The surface this binder covers is mostly helical, a long stretch of hydrophobic side chains with charged residues and loops along its edges. It belongs to the NTP pyrophosphohydrolase MazG putative catalytic core domain-containing protein from Leeuwenhoekiella, and the binder is an 82-residue miniprotein of two helices. All structures and changes in binding here come from computational prediction, with nothing measured at the bench.

Target sequence: METKKLLDQLLELKRRHIELINDSRNINYTCGLATNYSELMHRIADLLKTSKKALEGMHAVPETNPTEIEYNVADVIGIAIKLLPFSEMQFLDETIELLSEESSTHTKR

Starting binder: SREIIRFVIFLLRFSIIRLKIVKGIVRYAIRYLEERLRSGGGDSREQRERIREAIRILRRAKRDVDRMQRRLERLIRRLERL

In silico complex, binder last:
């Protein structure tokens, strides 16, 4: 039931936004290095994971007592990673891709 | 429909709130690590190098989060004109 309703709404959105997608500022036209929002999110996550591992690697030195501080900062970065809106960006990418297919079809006409 | 557009806008605003929190966490982590370097705290040369590397990477991450936030804000403005 909700899936059919969502699909119907996406089809109506498609009809209404074909002209807007062809705009010079349309949704699929993004400035930047990444090809989509999920990729940008993964790049951010990779940077955070790398910094976390750098801090955790401080405990590889034999018999230095790791301070609670180093663990706490790494844990806090871990919390930040979990807060990243991956699912939302994936949904955004899928929505943009759907609208882009309609824009391409409309333009070919 | 306008309902799908409103839902997308809501989802983007929720994502922006989460990104702002992430940016705050990263800013806190950077400030903390910078203070750790300033105080010296008995850290070895290798530990100090790892802290400097983490700060460098975190600063880059902070810029990318801010850039993503701005892109989502721009997208919201476009959607609101529909």
């Amino acid at each position: 039931m909700e899936t059919k309703k969502l699909l119907d709404q996406l089809l109506e959105l498609k009809r209404r936004h074909i002209e807007l997608i062809n705009d010079s500022r349309n949704i699929n036209y993004t400035c930047g290095l990444a090809t989509n929002y999920s990729e940008l999110m993964h790049r951010i996550a990779d940077l955070l994971k790398t910094s976390k591992k750098a801090l955790e690697g401080m405990h590889a030195v034999p018999e230095t007592n790791p301070t609670e501080i180093e663990y706490n900062v790494a844990d806090v970065i871990g919390i930040a990673i979990k807060l990243l809106p991956f699912s939302e960006m994936q949904f955004l990418d899928e929505t943009i891709e759907l609208l882009s297919e309609e824009s391409s079809t409309h333009t070919k006409r | 429909s306008r309902e799908i557009i409103r839902f997308v806008i809501f989802l983007l605003r929720f994502s922006i709130i989460r990104l702002k929190i992430v940016k705050g966490i990263v800013r806190y982590a950077i400030r903390y690590l910078e203070e750790r370097l300033r105080s010296g705290g008995g850290d070895s040369r290798e530990q100090r190098e790892r802290i400097r590397e983490a700060i460098r990477i975190l600063r880059r991450a902070k810029r990318d989060v801010d850039r993503m936030q701005r892109r989502l804000e721009r997208l919201i403005r476009r959607l609101e004109r529909l």

Each step makes one or more replacements in the baseline, meaning the best binder so far.

## Step 1: R71A

R71A increases predicted affinity and becomes the baseline. On helix 2, the arginine only grazes target Y37, whereas alanine sits against target H17, and binder R78 gains contact with target L13. Removing a long, charged side chain probably lets this end of the helix settle against the target.

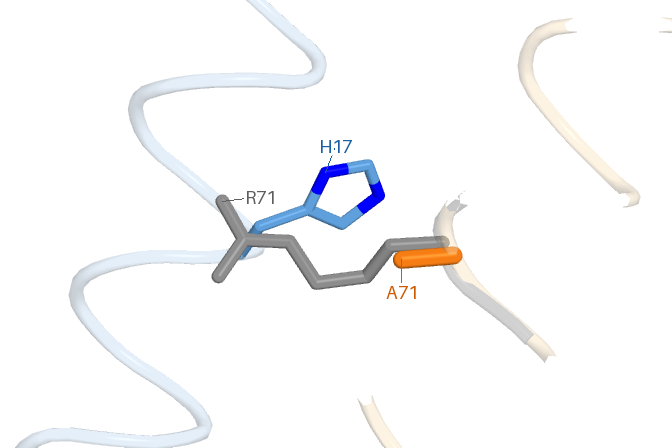
R71A beside target H17, with the old binder laid onto the new pose, the old side chain gray, the new one orange and target residues blue. Throughout, dashed lines are the polar contacts of just the one model drawn; only those that persist from model to model count as bonds in the text.

## Step 2: R50Y

R50Y scores level with the baseline and is not kept. Near the start of helix 2, arginine lies against target G57 and M58. Tyrosine covers the same residues and adds target A54, so a ring fits here, but the extra contact brings no evident benefit by itself.

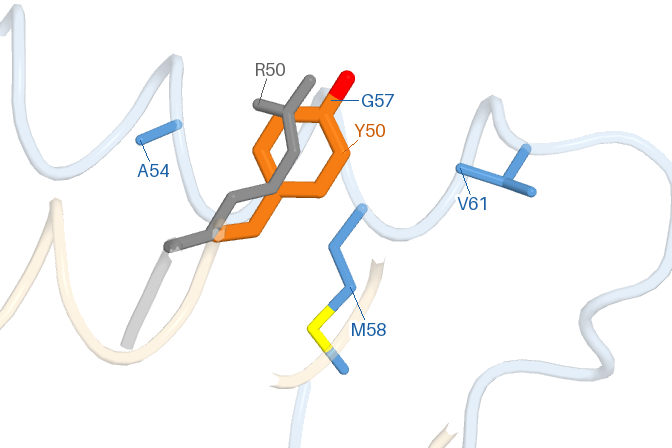
R50Y with target A54, G57, M58 and V61.

## Step 3: L11F, R78A

L11F with R78A leaves predicted affinity about the same, and the baseline stands. On helix 1, phenylalanine meets target E88 and F91 just as leucine does. Alanine at 78 loosens the contact with target L13 but also removes a positive charge near target R16, effects that may offset each other.

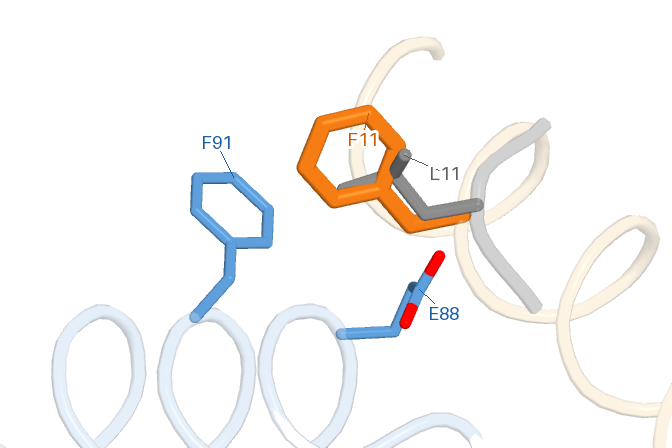
L11F beside target E88 and F91.

## Step 4: I4T, R50K, I57Y, L75M

Together, I4T, R50K, I57Y and L75M make no appreciable difference, so none is carried forward. Methionine at 75 retains leucine's contacts with target L10 and L13 and extends to Y37 and L92. Binder Y57 covers the same patch as isoleucine, K50 exchanges target G57 for A54, and T4 gives up a marginal touch on target T95. Reaching more residues need not improve a design.

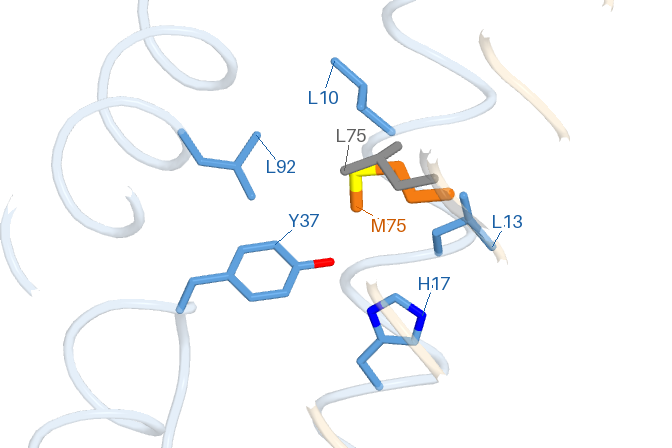
L75M among target L10, L13, H17, Y37 and L92.

## Step 5: R18Y, L19G, R36N, L82Y

With R18Y, L19G, R36N and L82Y, predicted affinity decreases sharply. In the baseline, R18 on helix 1 hydrogen-bonds to the backbone of target L83 and L84 and forms a salt bridge with E88. Tyrosine retains only the contact with target P85. Glycine at 19 loses its own hold on P85 and may destabilize the helix. These are plausible causes, though the marginal N36 and a new hydrogen bond from Y82 to target Q9 arrive in the same design.

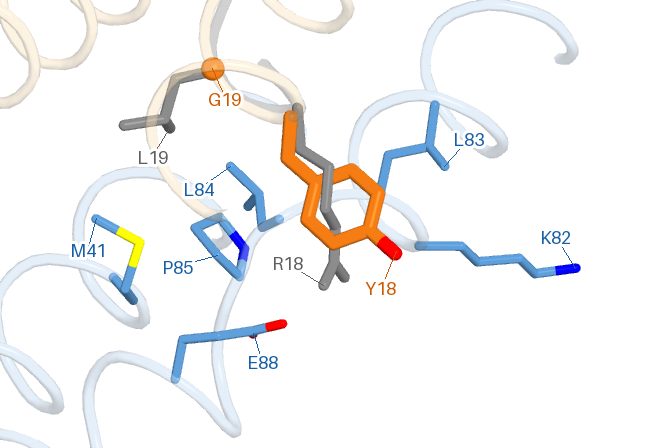
R18Y and L19G with target L83, L84, P85 and E88.

## Step 6: V65Y, R78Q

The pair V65Y and R78Q scores far below the baseline. Position 65 still touches target I44 and position 78 still touches target L13, so the direct contacts explain little. Farther along helix 2, binder Q47, R50 and I51 all lose target M58. Perhaps tyrosine is too bulky for valine's place and displaces the helix.

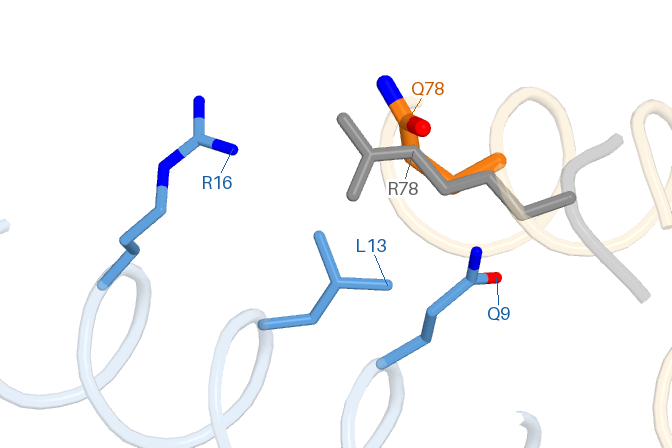
R78Q near target Q9, L13 and R16.

## Step 7: Q47A, R50Y

Combining Q47A with R50Y increases predicted affinity, and both enter the baseline. Alanine largely withdraws from target M58 while Y50 rests against it. On helix 1, L19 gains target M41, and Y28 gains target V76 and a hydrogen bond to the N72 backbone. Since R50Y alone is neutral in step 2, Q47A makes the difference, either by itself or perhaps by giving the ring room.

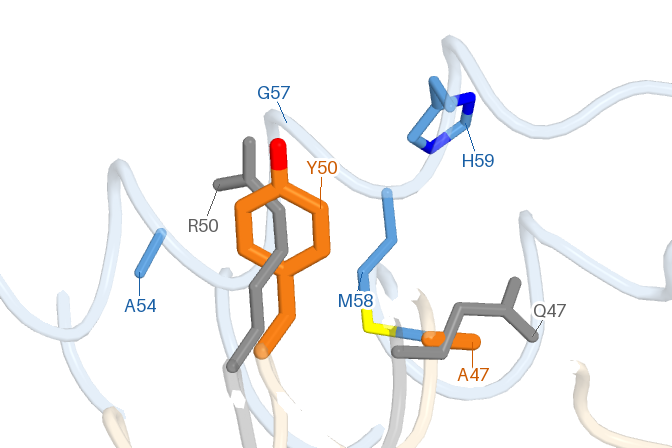
Q47A and R50Y with target A54, G57, M58 and H59.

## Step 8: R18L, Y50W, V65W, L75D

R18L, Y50W, V65W and L75D put the design far below the baseline. The binder cannot be placed reliably, so its new contacts are unknown. Chemically, leucine cannot reproduce the polar bonds of R18, tryptophan may crowd target I44, and aspartate brings a charge to a position that lay against target L13 and H17. Any of these could contribute.

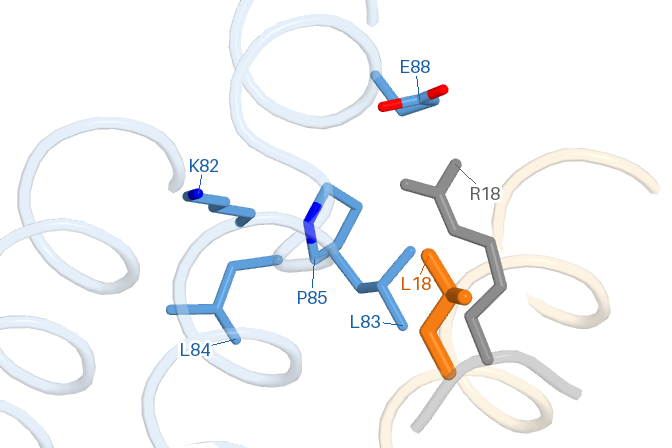
R18L with target L83, L84, P85 and E88.

## Step 9: E46R

On its own, E46R decreases predicted affinity. The glutamate on helix 2 has no lasting target contact, while arginine reaches target V61. Other contacts rearrange, however: binder Y28 loses target N72 and V76, and binder Y32 trades its hydrogen bond to target E68 for contact with I69. Those losses may outweigh the gains, which include a salt bridge from binder R36 to target E70.

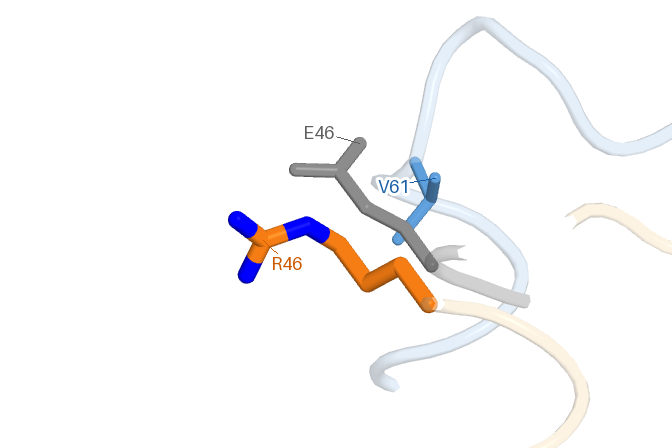
E46R beside target V61.

## Step 10: I57M

Predicted affinity holds steady with I57M, and isoleucine stays. In the middle of helix 2, methionine keeps target T50 and S51 but lets go of L47, while binder E53 and A54 pick up contacts nearby. Together with the tyrosine in step 4, this suggests that position 57 accepts several shapes.

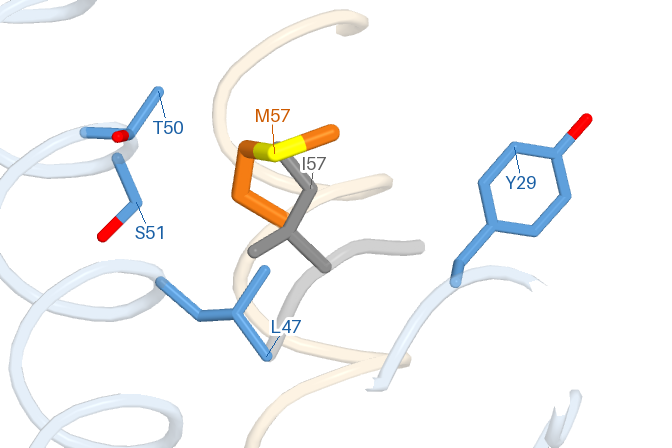
I57M with target Y29, L47, T50 and S51.

## Step 11: A47G, R67E, L75K, R78E

A47G, R67E, L75K and R78E score on a par with the baseline and are set aside. Binder E67 loses the hydrogen bond to the target's L20 backbone, K75 leaves target L13 and H17, E78 loses the salt bridge to target E12, and G47 remains peripheral. The binder shifts, and its Y32 now engages target I69 and E70, which may compensate.

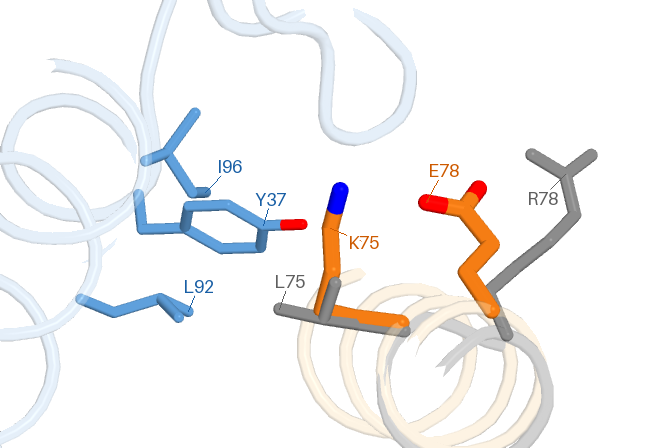
L75K and R78E with target Y37, L92 and I96, the old binder laid onto the new pose.

## Step 12: I57V, R60Y, L72S, R74N

After I57V, R60Y, L72S and R74N, predicted affinity is essentially unchanged, as is the baseline. Valine keeps isoleucine's partners and adds target Y29, and Y60 extends from target L47 to R25 and N26. Serine at 72 nearly loses target M89, while N74 removes a like charge near target R16. Small gains and losses may be cancelling along helix 2.

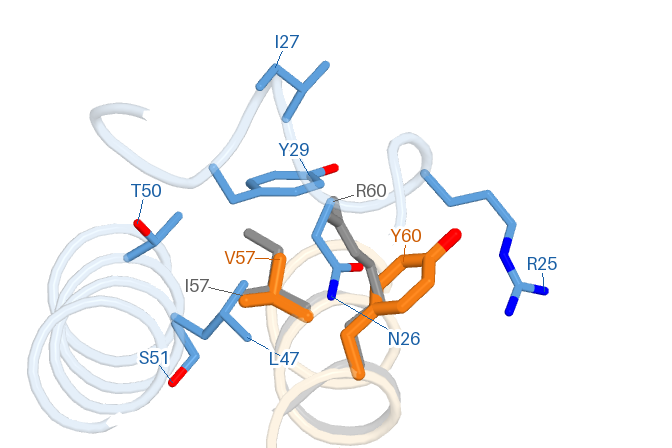
I57V and R60Y with target R25, N26, Y29, L47, T50 and S51.

## Step 13: F14R, L19K, R78F, L82R

A large decrease in predicted affinity follows F14R, L19K, R78F and L82R. Binder R14 forms a salt bridge with target E88, but K19 loses target M41, and the unchanged R18 loses its hydrogen bonds to the target backbone. Surrounding R18 with positive charges may dislodge it. At the binder's C-terminus, F78 cannot pair with target E12 and R82 leaves target K5, L6 and Q9, so the cost may be shared.

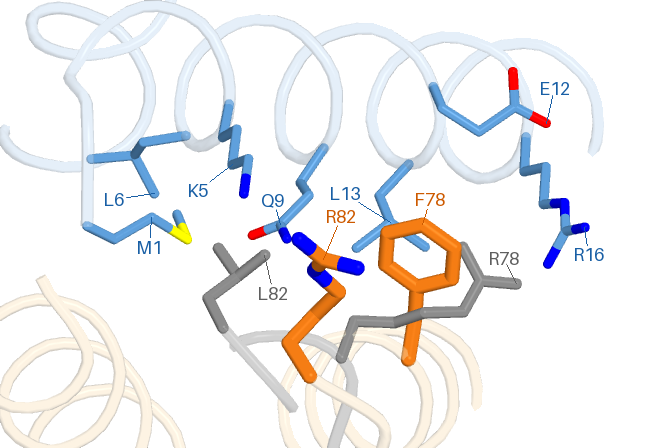
R78F and L82R with target K5, L6, Q9, E12 and L13.

## Step 14: L11I, E46R

L11I plus E46R scores below the baseline. Isoleucine preserves leucine's contacts with target E88 and F91. R46 again reaches target V61, with the same losses at binder Y28 and Y32 as in step 9. That repetition points to E46R as the likelier cause.

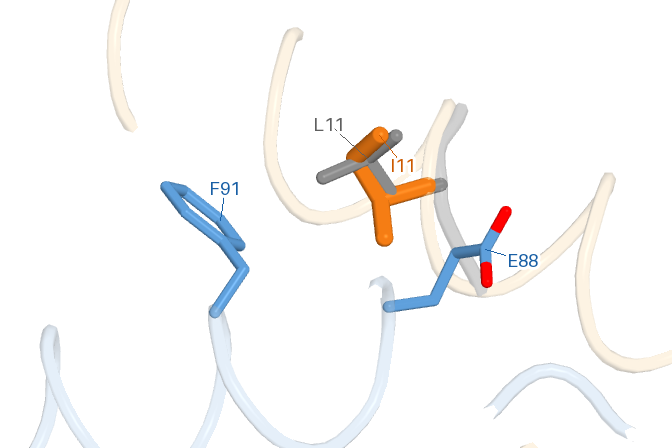
L11I beside target E88 and F91.

## Step 15: L19F, R36L

Predicted affinity decreases with L19F and R36L, both on helix 1. Phenylalanine keeps target M41 and P85 and adds L84. Leucine at 36 gives up a salt bridge with target E68 and lies against E70, a carboxylate it cannot pair with. That mismatch is a reasonable suspect, although binder Y28 and Y32 also lose hydrogen bonds and neither replacement is tested alone.

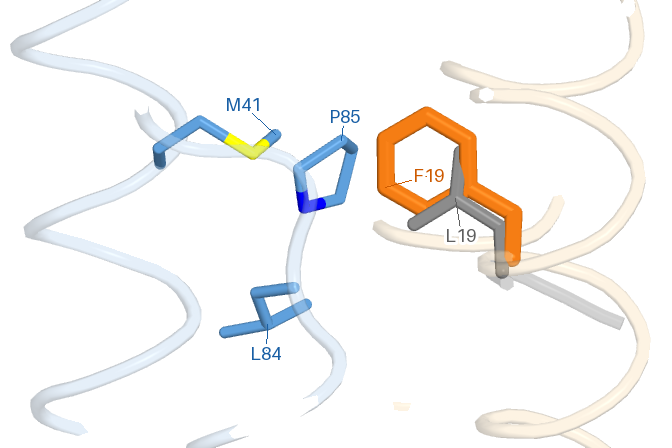
L19F with target M41, L84 and P85.

## Step 16: L12Y, I21K, Y28M, L58K

The design carrying L12Y, I21K, Y28M and L58K falls far below the baseline. Lysine at 58 hydrogen-bonds to target S51, but it also brings a charge beside the hydrophobic I77, where shedding water is probably costly. Methionine at 28 loses tyrosine's bond to the target's N72 backbone and most of its contact with V76. Binder Y12 settles on target L92, and K21 stays marginal.

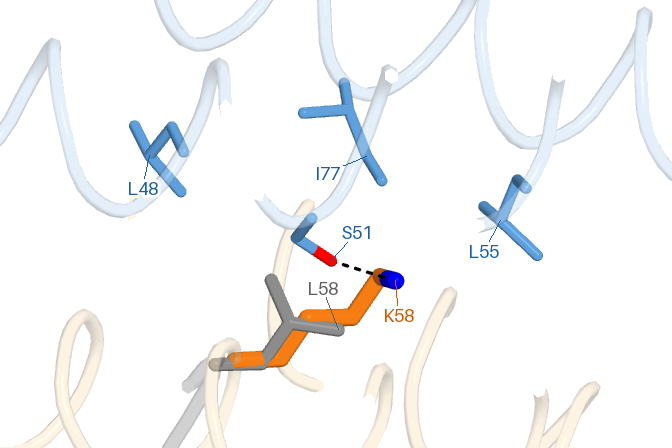
L58K among target L48, S51, L55 and I77.

## Step 17: R18S, A61L, R63Q, L72W

R18S, A61L, R63Q and L72W decrease predicted affinity steeply. Serine still touches target P85 but makes neither arginine's backbone hydrogen bonds nor its salt bridge. Binder L61 adds target I44, W72 adds target H17 and Y37, and Q63 stays clear of the interface. Every design that replaces R18 has fared badly, suggesting an anchoring role, though other replacements always accompany it.

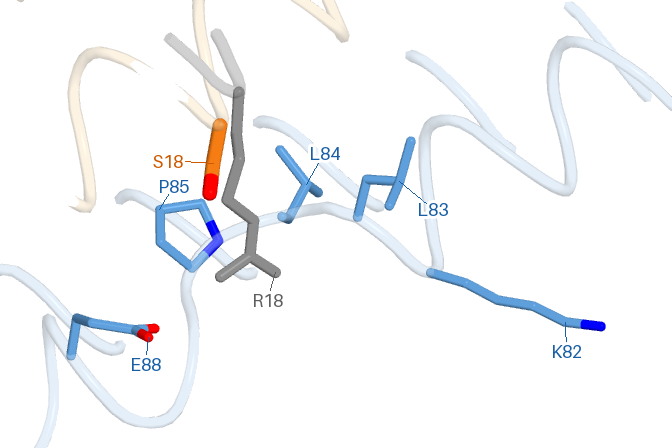
R18S with target L83, L84, P85 and E88.

## Step 18: I4F, E46R, A54I, M68L

I4F, E46R, A54I and M68L score above the baseline, and all are carried forward. Where isoleucine at 4 has no stable partner, phenylalanine spans target L6, F91 and T95. Binder I54 adds target A54 to its contact with L55, and L68 keeps target M41 while exchanging I21 and L40 for Y37 and M89. R46 only brushes the target loop at V61 to E63. Because E46R is unfavorable alone, better hydrophobic filling is the likelier explanation, but no single replacement can be credited.

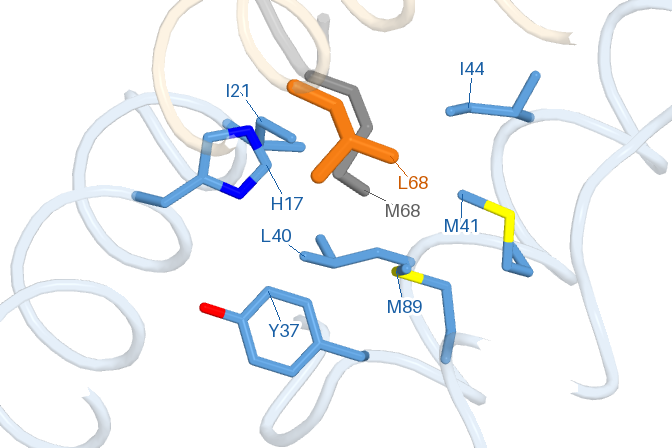
M68L among target I21, Y37, L40, M41 and M89.

## Step 19: L12E, A61L

With L12E and A61L, predicted affinity decreases. Leucine at 12 rests on target L92, whereas glutamate barely reaches it and brings a negative charge near target E88. Leucine at 61 adds target I44 to alanine's contacts with L47 and L48, as in step 17. The misplaced charge, crowding at 61, or both could be responsible.

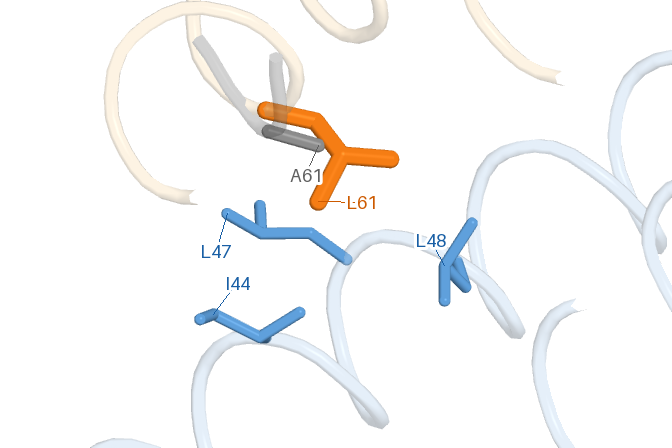
A61L with target I44, L47 and L48.

## The resulting design

The best design is the one from step 18, which scores far above the start and has a confidently predicted interface. It carries I4F, E46R, Q47A, R50Y, A54I, M68L and R71A.

Final binder: SREFIRFVIFLLRFSIIRLKIVKGIVRYAIRYLEERLRSGGGDSRRAREYIREIIRILRRAKRDVDRLQRALERLIRRLERL

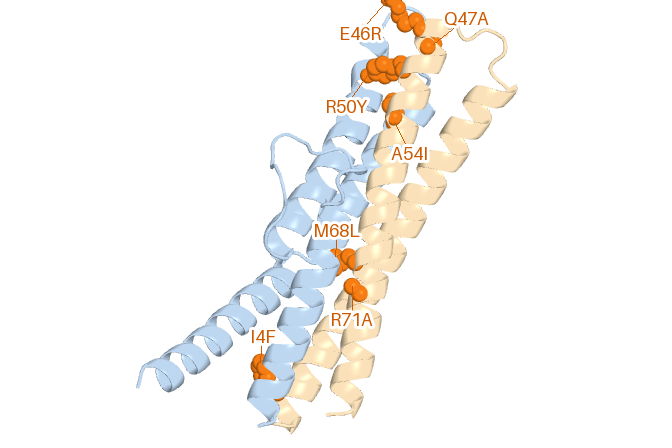
The final complex, with the target pale blue, the binder pale orange and side chains that differ from the start as orange spheres.

On helix 1, the predictions favor arginine at 18, bonded to the target's L83 and L84 backbone and paired with E88, with hydrophobic residues on either side. Binder F4, F7, L11 and L12 cover the patch around target F91 and L92, while L19, V22 and I25 follow the target from P85 to V76. Farther along, Y32 and R36 supply polar partners for target E70.

On helix 2, they favor nonpolar side chains matched to the available room: alanine at 47, 61 and 71, valine at 65, and isoleucine or leucine at 54, 58 and 68, with Y50 over target M58. Position 57 is tolerant, and 75 and 78 can change without penalty in some combinations.

The predictions argue against replacing R18 or flanking it with positive charges, putting charges at 12 or 58, stripping the charge from 36, and adding bulk at 61 or 65. These warnings come from combined replacements, so each is an inference. Throughout, a new contact is worth judging alongside what the rest of the interface gives up to make it.